Reshaping a nanobody against aspartate kinase

The starting design is a 117-residue nanobody set against a helical face and neighbouring strands of an aspartate kinase from the Terrabacteria group, possibly a single domain of the enzyme. All structures and outcomes here come from computation, not from experiment.

Target sequence: MRDERIWIHGGEFLRVRVPAYLERSLQLALAGVHAPFFEHRDAGALEVVLQGSEWERIAPRFAGSTVTAGFRLVSVHPGPDSAFPARLRRALNEDGVEAALLPSFHHDHVLVRDDQLPRCLEVVRQLLSDSTAR

Starting nanobody: EVQLVESGGGLVQPGGSLRLSCAASGGTSSSSVFGWFRQAPGKEREFVAAILVSDNLTAYADSVKGRFTISADNSKNTAYLQMNSLKPEDTAVYYCAKSNRYSPYDWGQGTLVTVSS

This is the structural model for those sequences.
Amino acid sequence: MRDERIWIHGGEFLRVRVPAYLERSLQLALAGVHAPFFEHRDAGALEVVLQGSEWERIAPRFAGSTVTAGFRLVSVHPGPDSAFPARLRRALNEDGVEAALLPSFHHDHVLVRDDQLPRCLEVVRQLLSDSTAR
Amino acid sequence: EVQLVESGGGLVQPGGSLRLSCAASGGTSSSSVFGWFRQAPGKEREFVAAILVSDNLTAYADSVKGRFTISADNSKNTAYLQMNSLKPEDTAVYYCAKSNRYSPYDWGQGTLVTVSS
């Protein structure tokens, strides 16, 4: 197979907004959740992105959470290109692909609605090809 | 401009199989993404499967994973959807879509799949 610069994670991903008073319970539950998952705090709430199957296991303890479904996660290994995250964000924006970039140490992760997945993949593929073909 | 033609739809009993084809013409064949979507009567069009041909990477909606297989023949600029273990809820018009970076999807005309006893 080709080098694994692009990984399409199986299954549906959810964006879950958890009430702030449940934060400690969430941190405990996330210790048992399989990666990848992502946390983000904003005023008044904690947001987590995780696989639907993982959420199903912990959801009964988090009544009052708001779940947005229908996402897919694509992870990208850009190699030693430190500008790749910026180029990816710009290309997705220019092409009108609604997506959220979720950073991690070794990868750029793109959260995208499932109907946008083919468009997202084409953008990622082209950016990776342009980098190596130069 | 890319034109897409779907074929292979029809009437099949529950548990049966069909193979859909999507032939693309008028565009380049390399390093492209094909998608399959479907729309049941009265419902929104939904994602079914995608393939990134250059890397042979595939993705599936949870409702079809394990039953449907997307593939492509780059030499024929054609994508396929093998649908096994068909259920009545798979009844829909199936659309092929081809992505390019700078425009909305190019869509086919659709092919009807009916799963009924």

Residues are numbered sequentially along each chain, not by an antibody scheme. The binder's V33, F37, F47 and Y105 gather around target P118, while L52 rests on target R125. Binder L57 and A59 lie against the target's strand residues I6 and I8, and binder R101 forms a salt bridge with target D95. Each round makes substitutions in the binder and is judged against the parent sequence, the best design so far.

Binder S54 in CDR2 only grazes target R125, and P104 in CDR3 has no steady contact. With S54V+P104G, would the complex be more or less stable? Much more stable, by prediction, and this becomes the parent sequence. V54 makes no lasting contact, but the G104 backbone hydrogen-bonds to target R119. Binder V33 gains a backbone hydrogen bond to target E122, and D55 a salt bridge to target R125. Glycine may free the loop to settle, though neither substitution is tested alone.

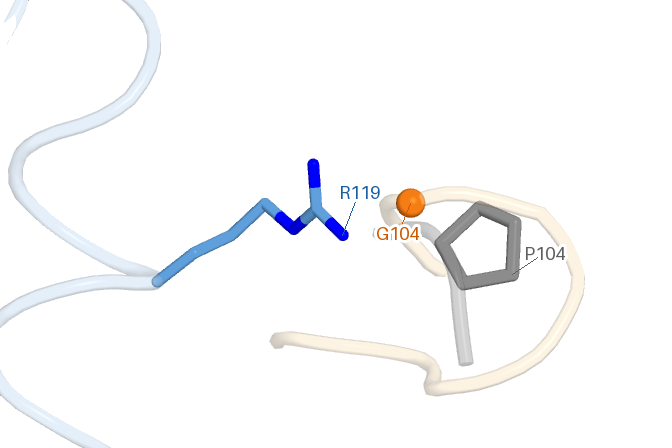
P104G beside target R119, with the old side chain gray, the new one orange and target residues blue. In every panel, a dashed line is a polar contact in that particular model; only those that persist from model to model count as bonds in the text.

In CDR2, L57 packs against target I6 and T58 brushes target I8. How does binding shift, if at all, with L57D+T58A? It is predicted to shift sharply downward, so the parent stays. No reliable pose emerges. A charged aspartate probably suits the hydrophobic isoleucines poorly, although T58A may contribute.

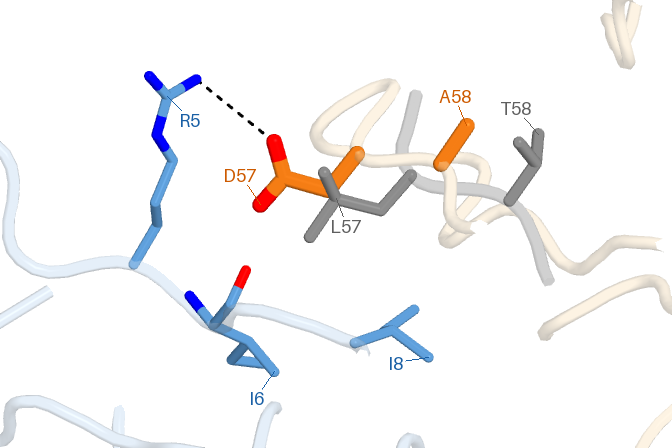
L57D+T58A near target R5, I6 and I8.

In CDR1, S31 and the S32 backbone hydrogen-bond to target E122. Y105 in CDR3 lies on target P118 and R119 and bonds to the target's D115 backbone. Is S31V+S32R+Y105R favourable or unfavourable for binding? Strongly unfavourable in the prediction, and it is dropped. The binder cannot be placed with confidence. Losing the serine hydroxyl, or trading an aromatic ring for a positive charge beside target R119, could be responsible.

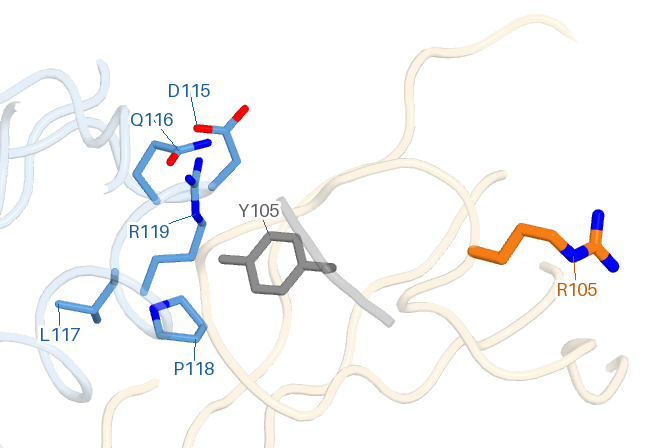
Y105R, overlaid on the parent's pose, with target D115, P118 and R119.

Binder D55 pairs with target R125, L57 rests on target I6, and the G104 backbone bonds to target R119. Would D55L+L57Y+G104W make the complex more or less stable? Far less stable, as modelled, and the parent is kept. With no trustworthy pose to inspect, crowding by the two aromatic rings is only a guess.

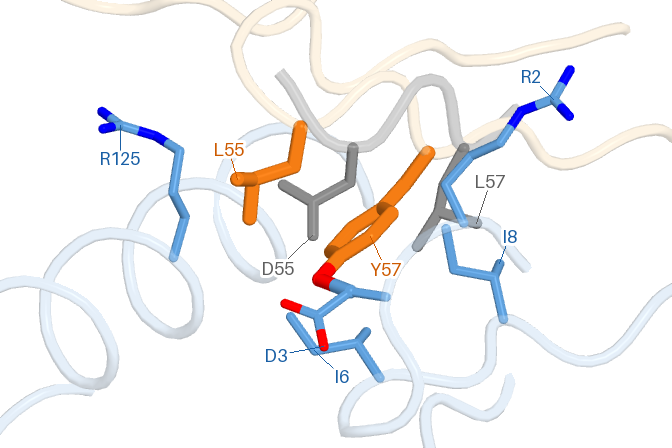
L57Y and D55L near target D3, I6, I8 and R125.

Binder G35 and T58 lightly touch target P118 and I8 respectively, while S99 in CDR3 packs against target R119 and E122. Which way does binding move with G35W+T58V+S99E? Steeply downward, the prediction says, so nothing is carried forward. The pose is uncertain. Tryptophan may not fit where glycine sat, and glutamate may be repelled by target E122.

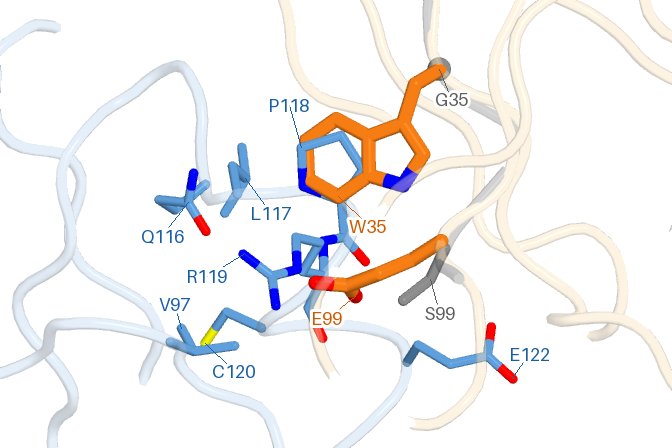
S99E and G35W, overlaid on the parent's pose, near target P118, R119 and E122.

With S99 still against target R119 and E122, is S99P alone favourable or unfavourable? It is predicted to be favourable and becomes the parent sequence. Proline keeps both contacts. Binder N100 and Y105 gain hydrogen bonds with target R119, and S103 with the target's D95 backbone, while S32 and V33 lose theirs to target E122. Proline plausibly stiffens CDR3 in a shape that suits this surface.

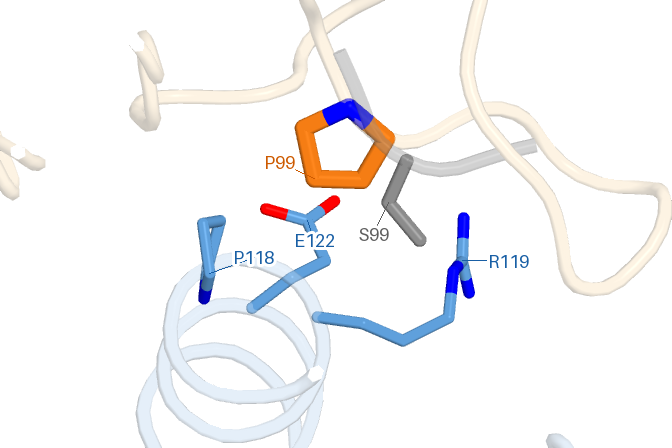
S99P with target P118, R119 and E122.

Binder L57 now packs on both target I6 and I8, and G104 still bonds to target R119. Would the complex be more or less stable with L57Q+G104W? Its computed stability falls a long way, and the parent stands. Q57 hydrogen-bonds to the target backbone at I6 and I8, but W104 hardly reaches target R119, and the D55 salt bridge disappears. The new bonds apparently cannot make up for losing leucine, glycine or both.

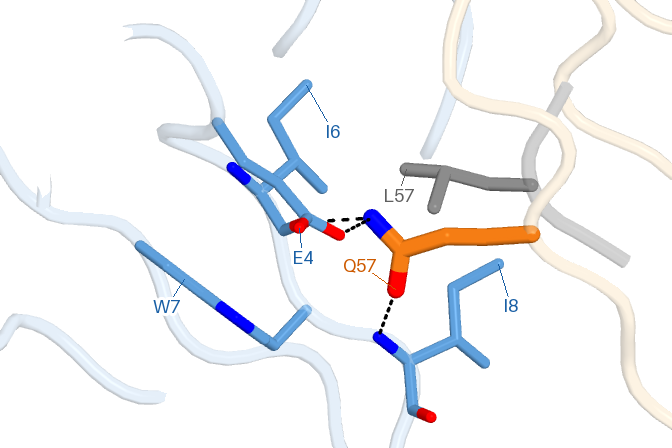
L57Q along target I6, W7 and I8.

Binder D55 forms a salt bridge with target R125 but lies near the like-charged target D3. S103 packs on target D95 and bonds to its backbone. Does D55E+S103R shift binding? Not appreciably in the prediction, so the parent is retained. E55 touches target D3 and R125 without the salt bridge. R103 hydrogen-bonds with target E94 and R119, while binder N100 and G104 lose their bonds to the latter. Gains and losses seem to cancel.

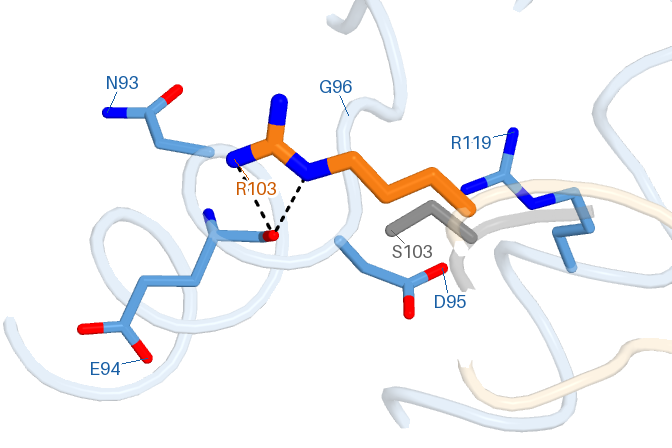
S103R near target E94, D95 and R119.

Binder S31 hydrogen-bonds to target E122. Is S31T favourable or unfavourable? Neither; it looks neutral in the model and is not adopted. Threonine packs against the glutamate instead of bonding to it, which suggests that this hydrogen bond is replaceable.

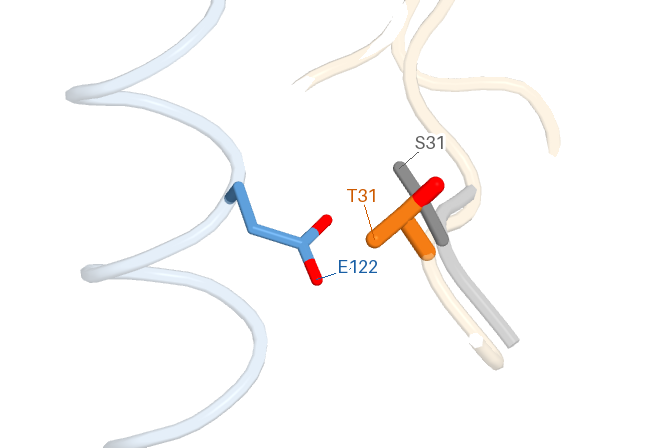
S31T beside target E122.

Unlike S31, with its bond to target E122, binder V54 and N56 in CDR2 have no steady partner. Would S31T+V54S+N56G leave the complex more or less stable? Less stable, by prediction, and the parent stays. T31 and S54 merely graze target E122 and R125 respectively, and G56 makes no steady contact. Since S31T alone is neutral, the CDR2 changes or the combination seem responsible, but the contacts do not show how.

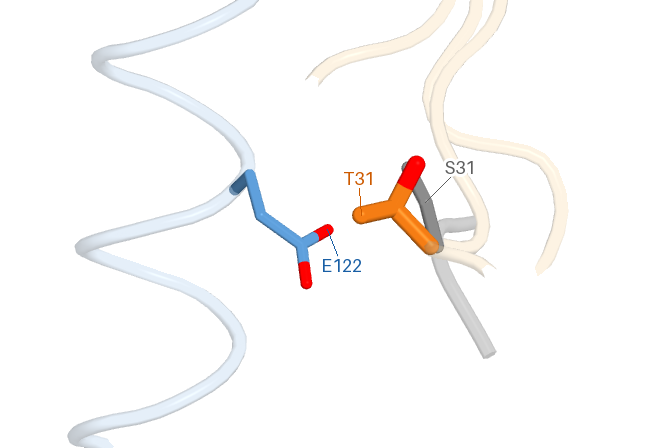
S31T and target E122 in the S31T+V54S+N56G variant.

In CDR2, L52 rests on target R125, L57 on target I6 and I8, and A59 on target I8. What happens to binding with L52I+L57M+A59G? Predicted binding drops heavily, and the variant is set aside. I52 moves to target I6 and L121, M57 packs on target W7, and G59 scarcely meets target I8. The cover over I8 thins, suggesting that shape matters here as well as hydrophobicity.

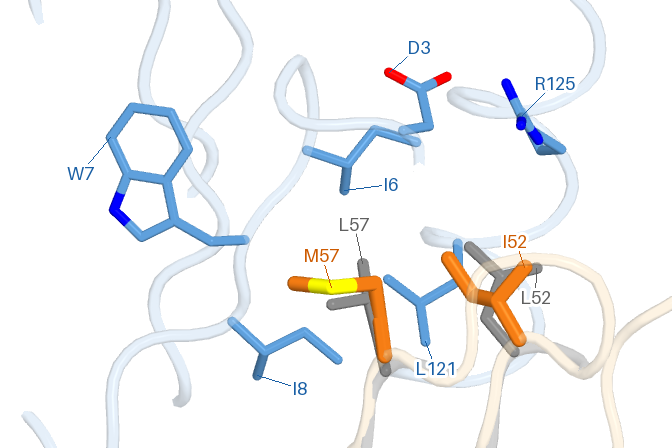
L57M and L52I among target I6, W7, I8, L121 and R125.

Binder V33 in CDR1 touches target P118, L121 and E122, and A50 in CDR2 touches target P118. Is V33L+A50V favourable or unfavourable? Very unfavourable, as computed, so the parent is unchanged. V50 adds contact with target L121, but L33 keeps only target P118. The space against this helix is probably too tight to enlarge both side chains.

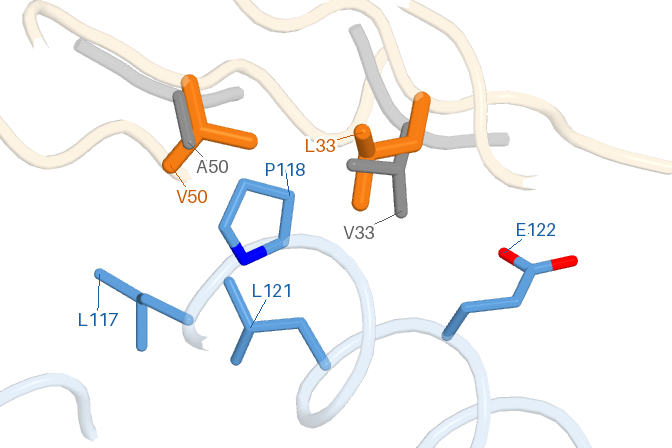
V33L+A50V against target P118, L121 and E122.

Binder D55 still sits between its salt-bridge partner, target R125, and the like-charged target D3. With D55L alone, would the complex be more or less stable? About equally stable in the prediction, and the parent is kept. Leucine packs on target D3, shedding attraction and repulsion together. The salt bridge thus seems dispensable, and the earlier fall with D55L+L57Y+G104W more likely stems from the aromatic substitutions.

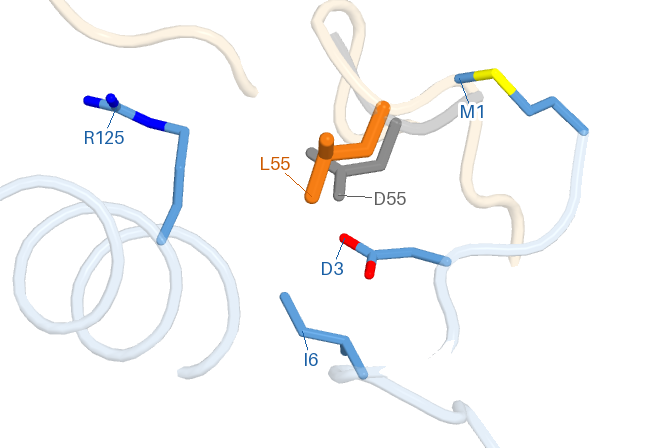
D55L near target D3, I6 and R125.

Binder Y105 packs on target P118 and R119 and hydrogen-bonds to the target backbone at D115 and R119. How does binding shift with Y105W? Far downward, according to the model, so tyrosine stays. Tryptophan preserves the packing but loses the hydrogen bonds. This substitution stands alone, and it suggests that the site needs tyrosine's hydroxyl and ring size, not just any aromatic group.

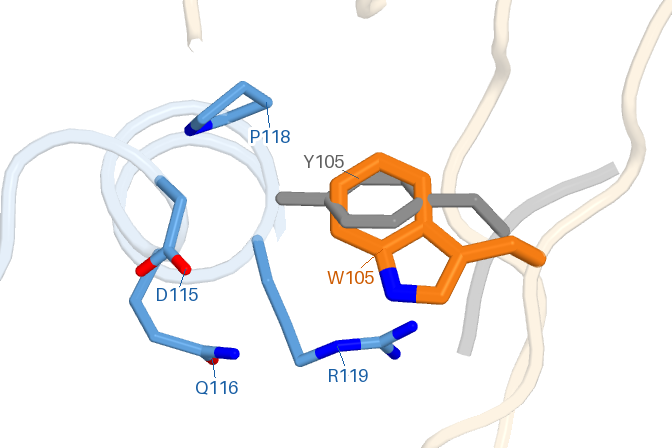
Y105W with target D115, P118 and R119.

Binder L57 covers target I6 and I8, while P99 lies against target R119 and E122. Is L57Y+P99D favourable or unfavourable? It is predicted to be highly unfavourable and is not kept. No dependable pose is found. Tyrosine may crowd the strand, while aspartate gives up proline's rigidity and could put negative charge near target E122.

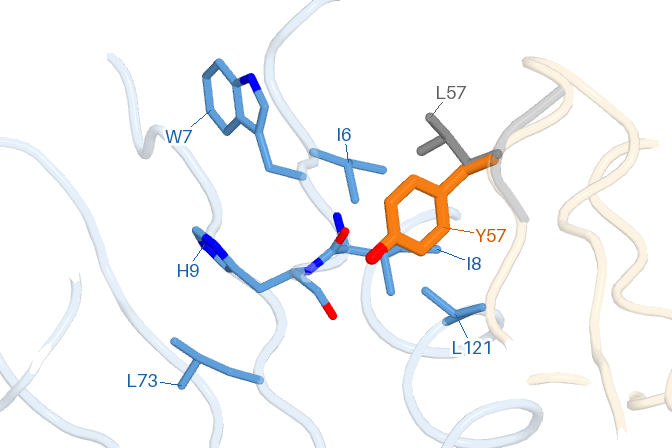
L57Y, overlaid on the parent's pose, near target I6, W7 and I8.

Binder V33 meets target P118, L121 and E122, L52 meets target R125, and G104 bonds to target R119. Would V33H+L52W+G104Y make the complex more or less stable? Much less stable, by prediction, and the parent remains. The model offers no convincing placement. Each substitution introduces a bulky ring, so crowding is plausible, but none can be singled out.

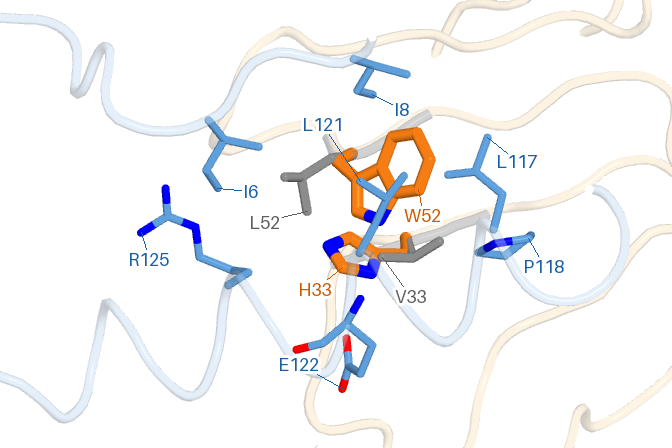
V33H and L52W, overlaid on the parent's pose, near target P118, L121, E122 and R125.

Binder S29 in CDR1, V54 in CDR2 and Y102 in CDR3 all lack steady target contacts. Does binding shift with S29F+V54S+Y102R? It is predicted to shift upward, and this becomes the parent sequence. None of the new residues makes a steady contact either. Binder R101 regains its salt bridge to target D95, S31 trades its bond to target E122 for a backbone bond to target R125, and D55 loses its salt bridge. The effect may act through loop shape, but the contacts do not explain it or credit any one substitution.

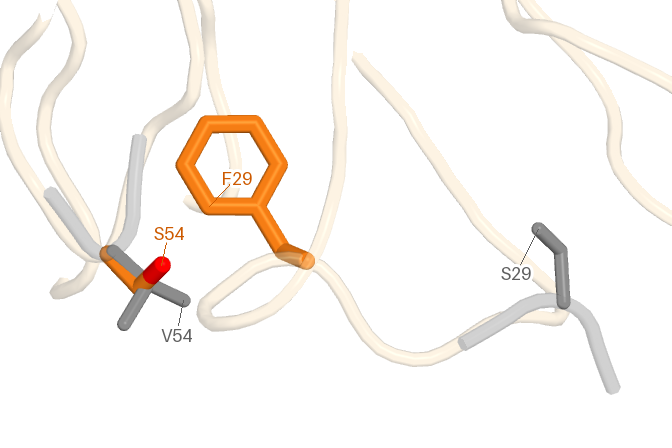
V54S and S29F, with no target residue close enough to be drawn.

The best design overall carries S29F+S99P+Y102R+P104G, with position 54 back at serine. It is predicted to bind far better than the start, with a confidently modelled interface.

Final nanobody: EVQLVESGGGLVQPGGSLRLSCAASGGTFSSSVFGWFRQAPGKEREFVAAILVSDNLTAYADSVKGRFTISADNSKNTAYLQMNSLKPEDTAVYYCAKPNRRSGYDWGQGTLVTVSS

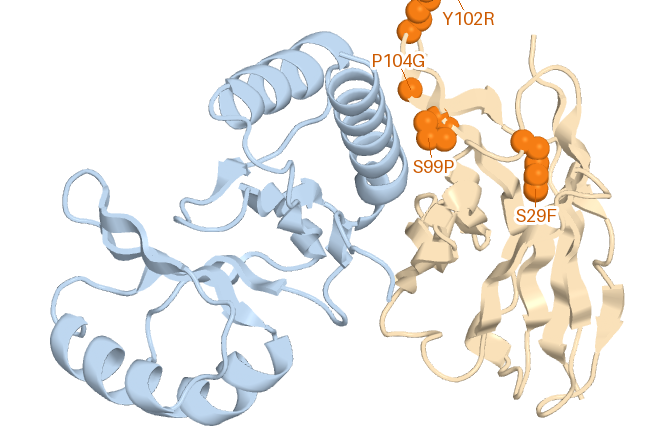
The whole final complex, with the target pale blue, the binder pale orange and side chains that differ from the start as orange spheres.

The predictions favour a close fit around target P118, supplied by binder V33, F37, F47, P99 and Y105. The evidence is clearest for tyrosine at 105, which combines packing with hydrogen bonding, and proline at 99, which outperforms serine. Grouped substitutions also point to small side chains at 33, 35 and 50 and glycine at 104. Along target I6 and I8, the predictions favour binder L57 and A59, with L52 nearby on target R125. Binder R101 provides a positive partner for target D95, though it is never varied.

Binder positions 31 and 55 appear tolerant, and residues outside the contact surface can still matter. The changes to avoid, in these predictions, are tryptophan at 105 and, less certainly because they come in combinations, bulky rings at 33, 35, 52 or 104, acidic residues at 99, and replacing the leucine at 57.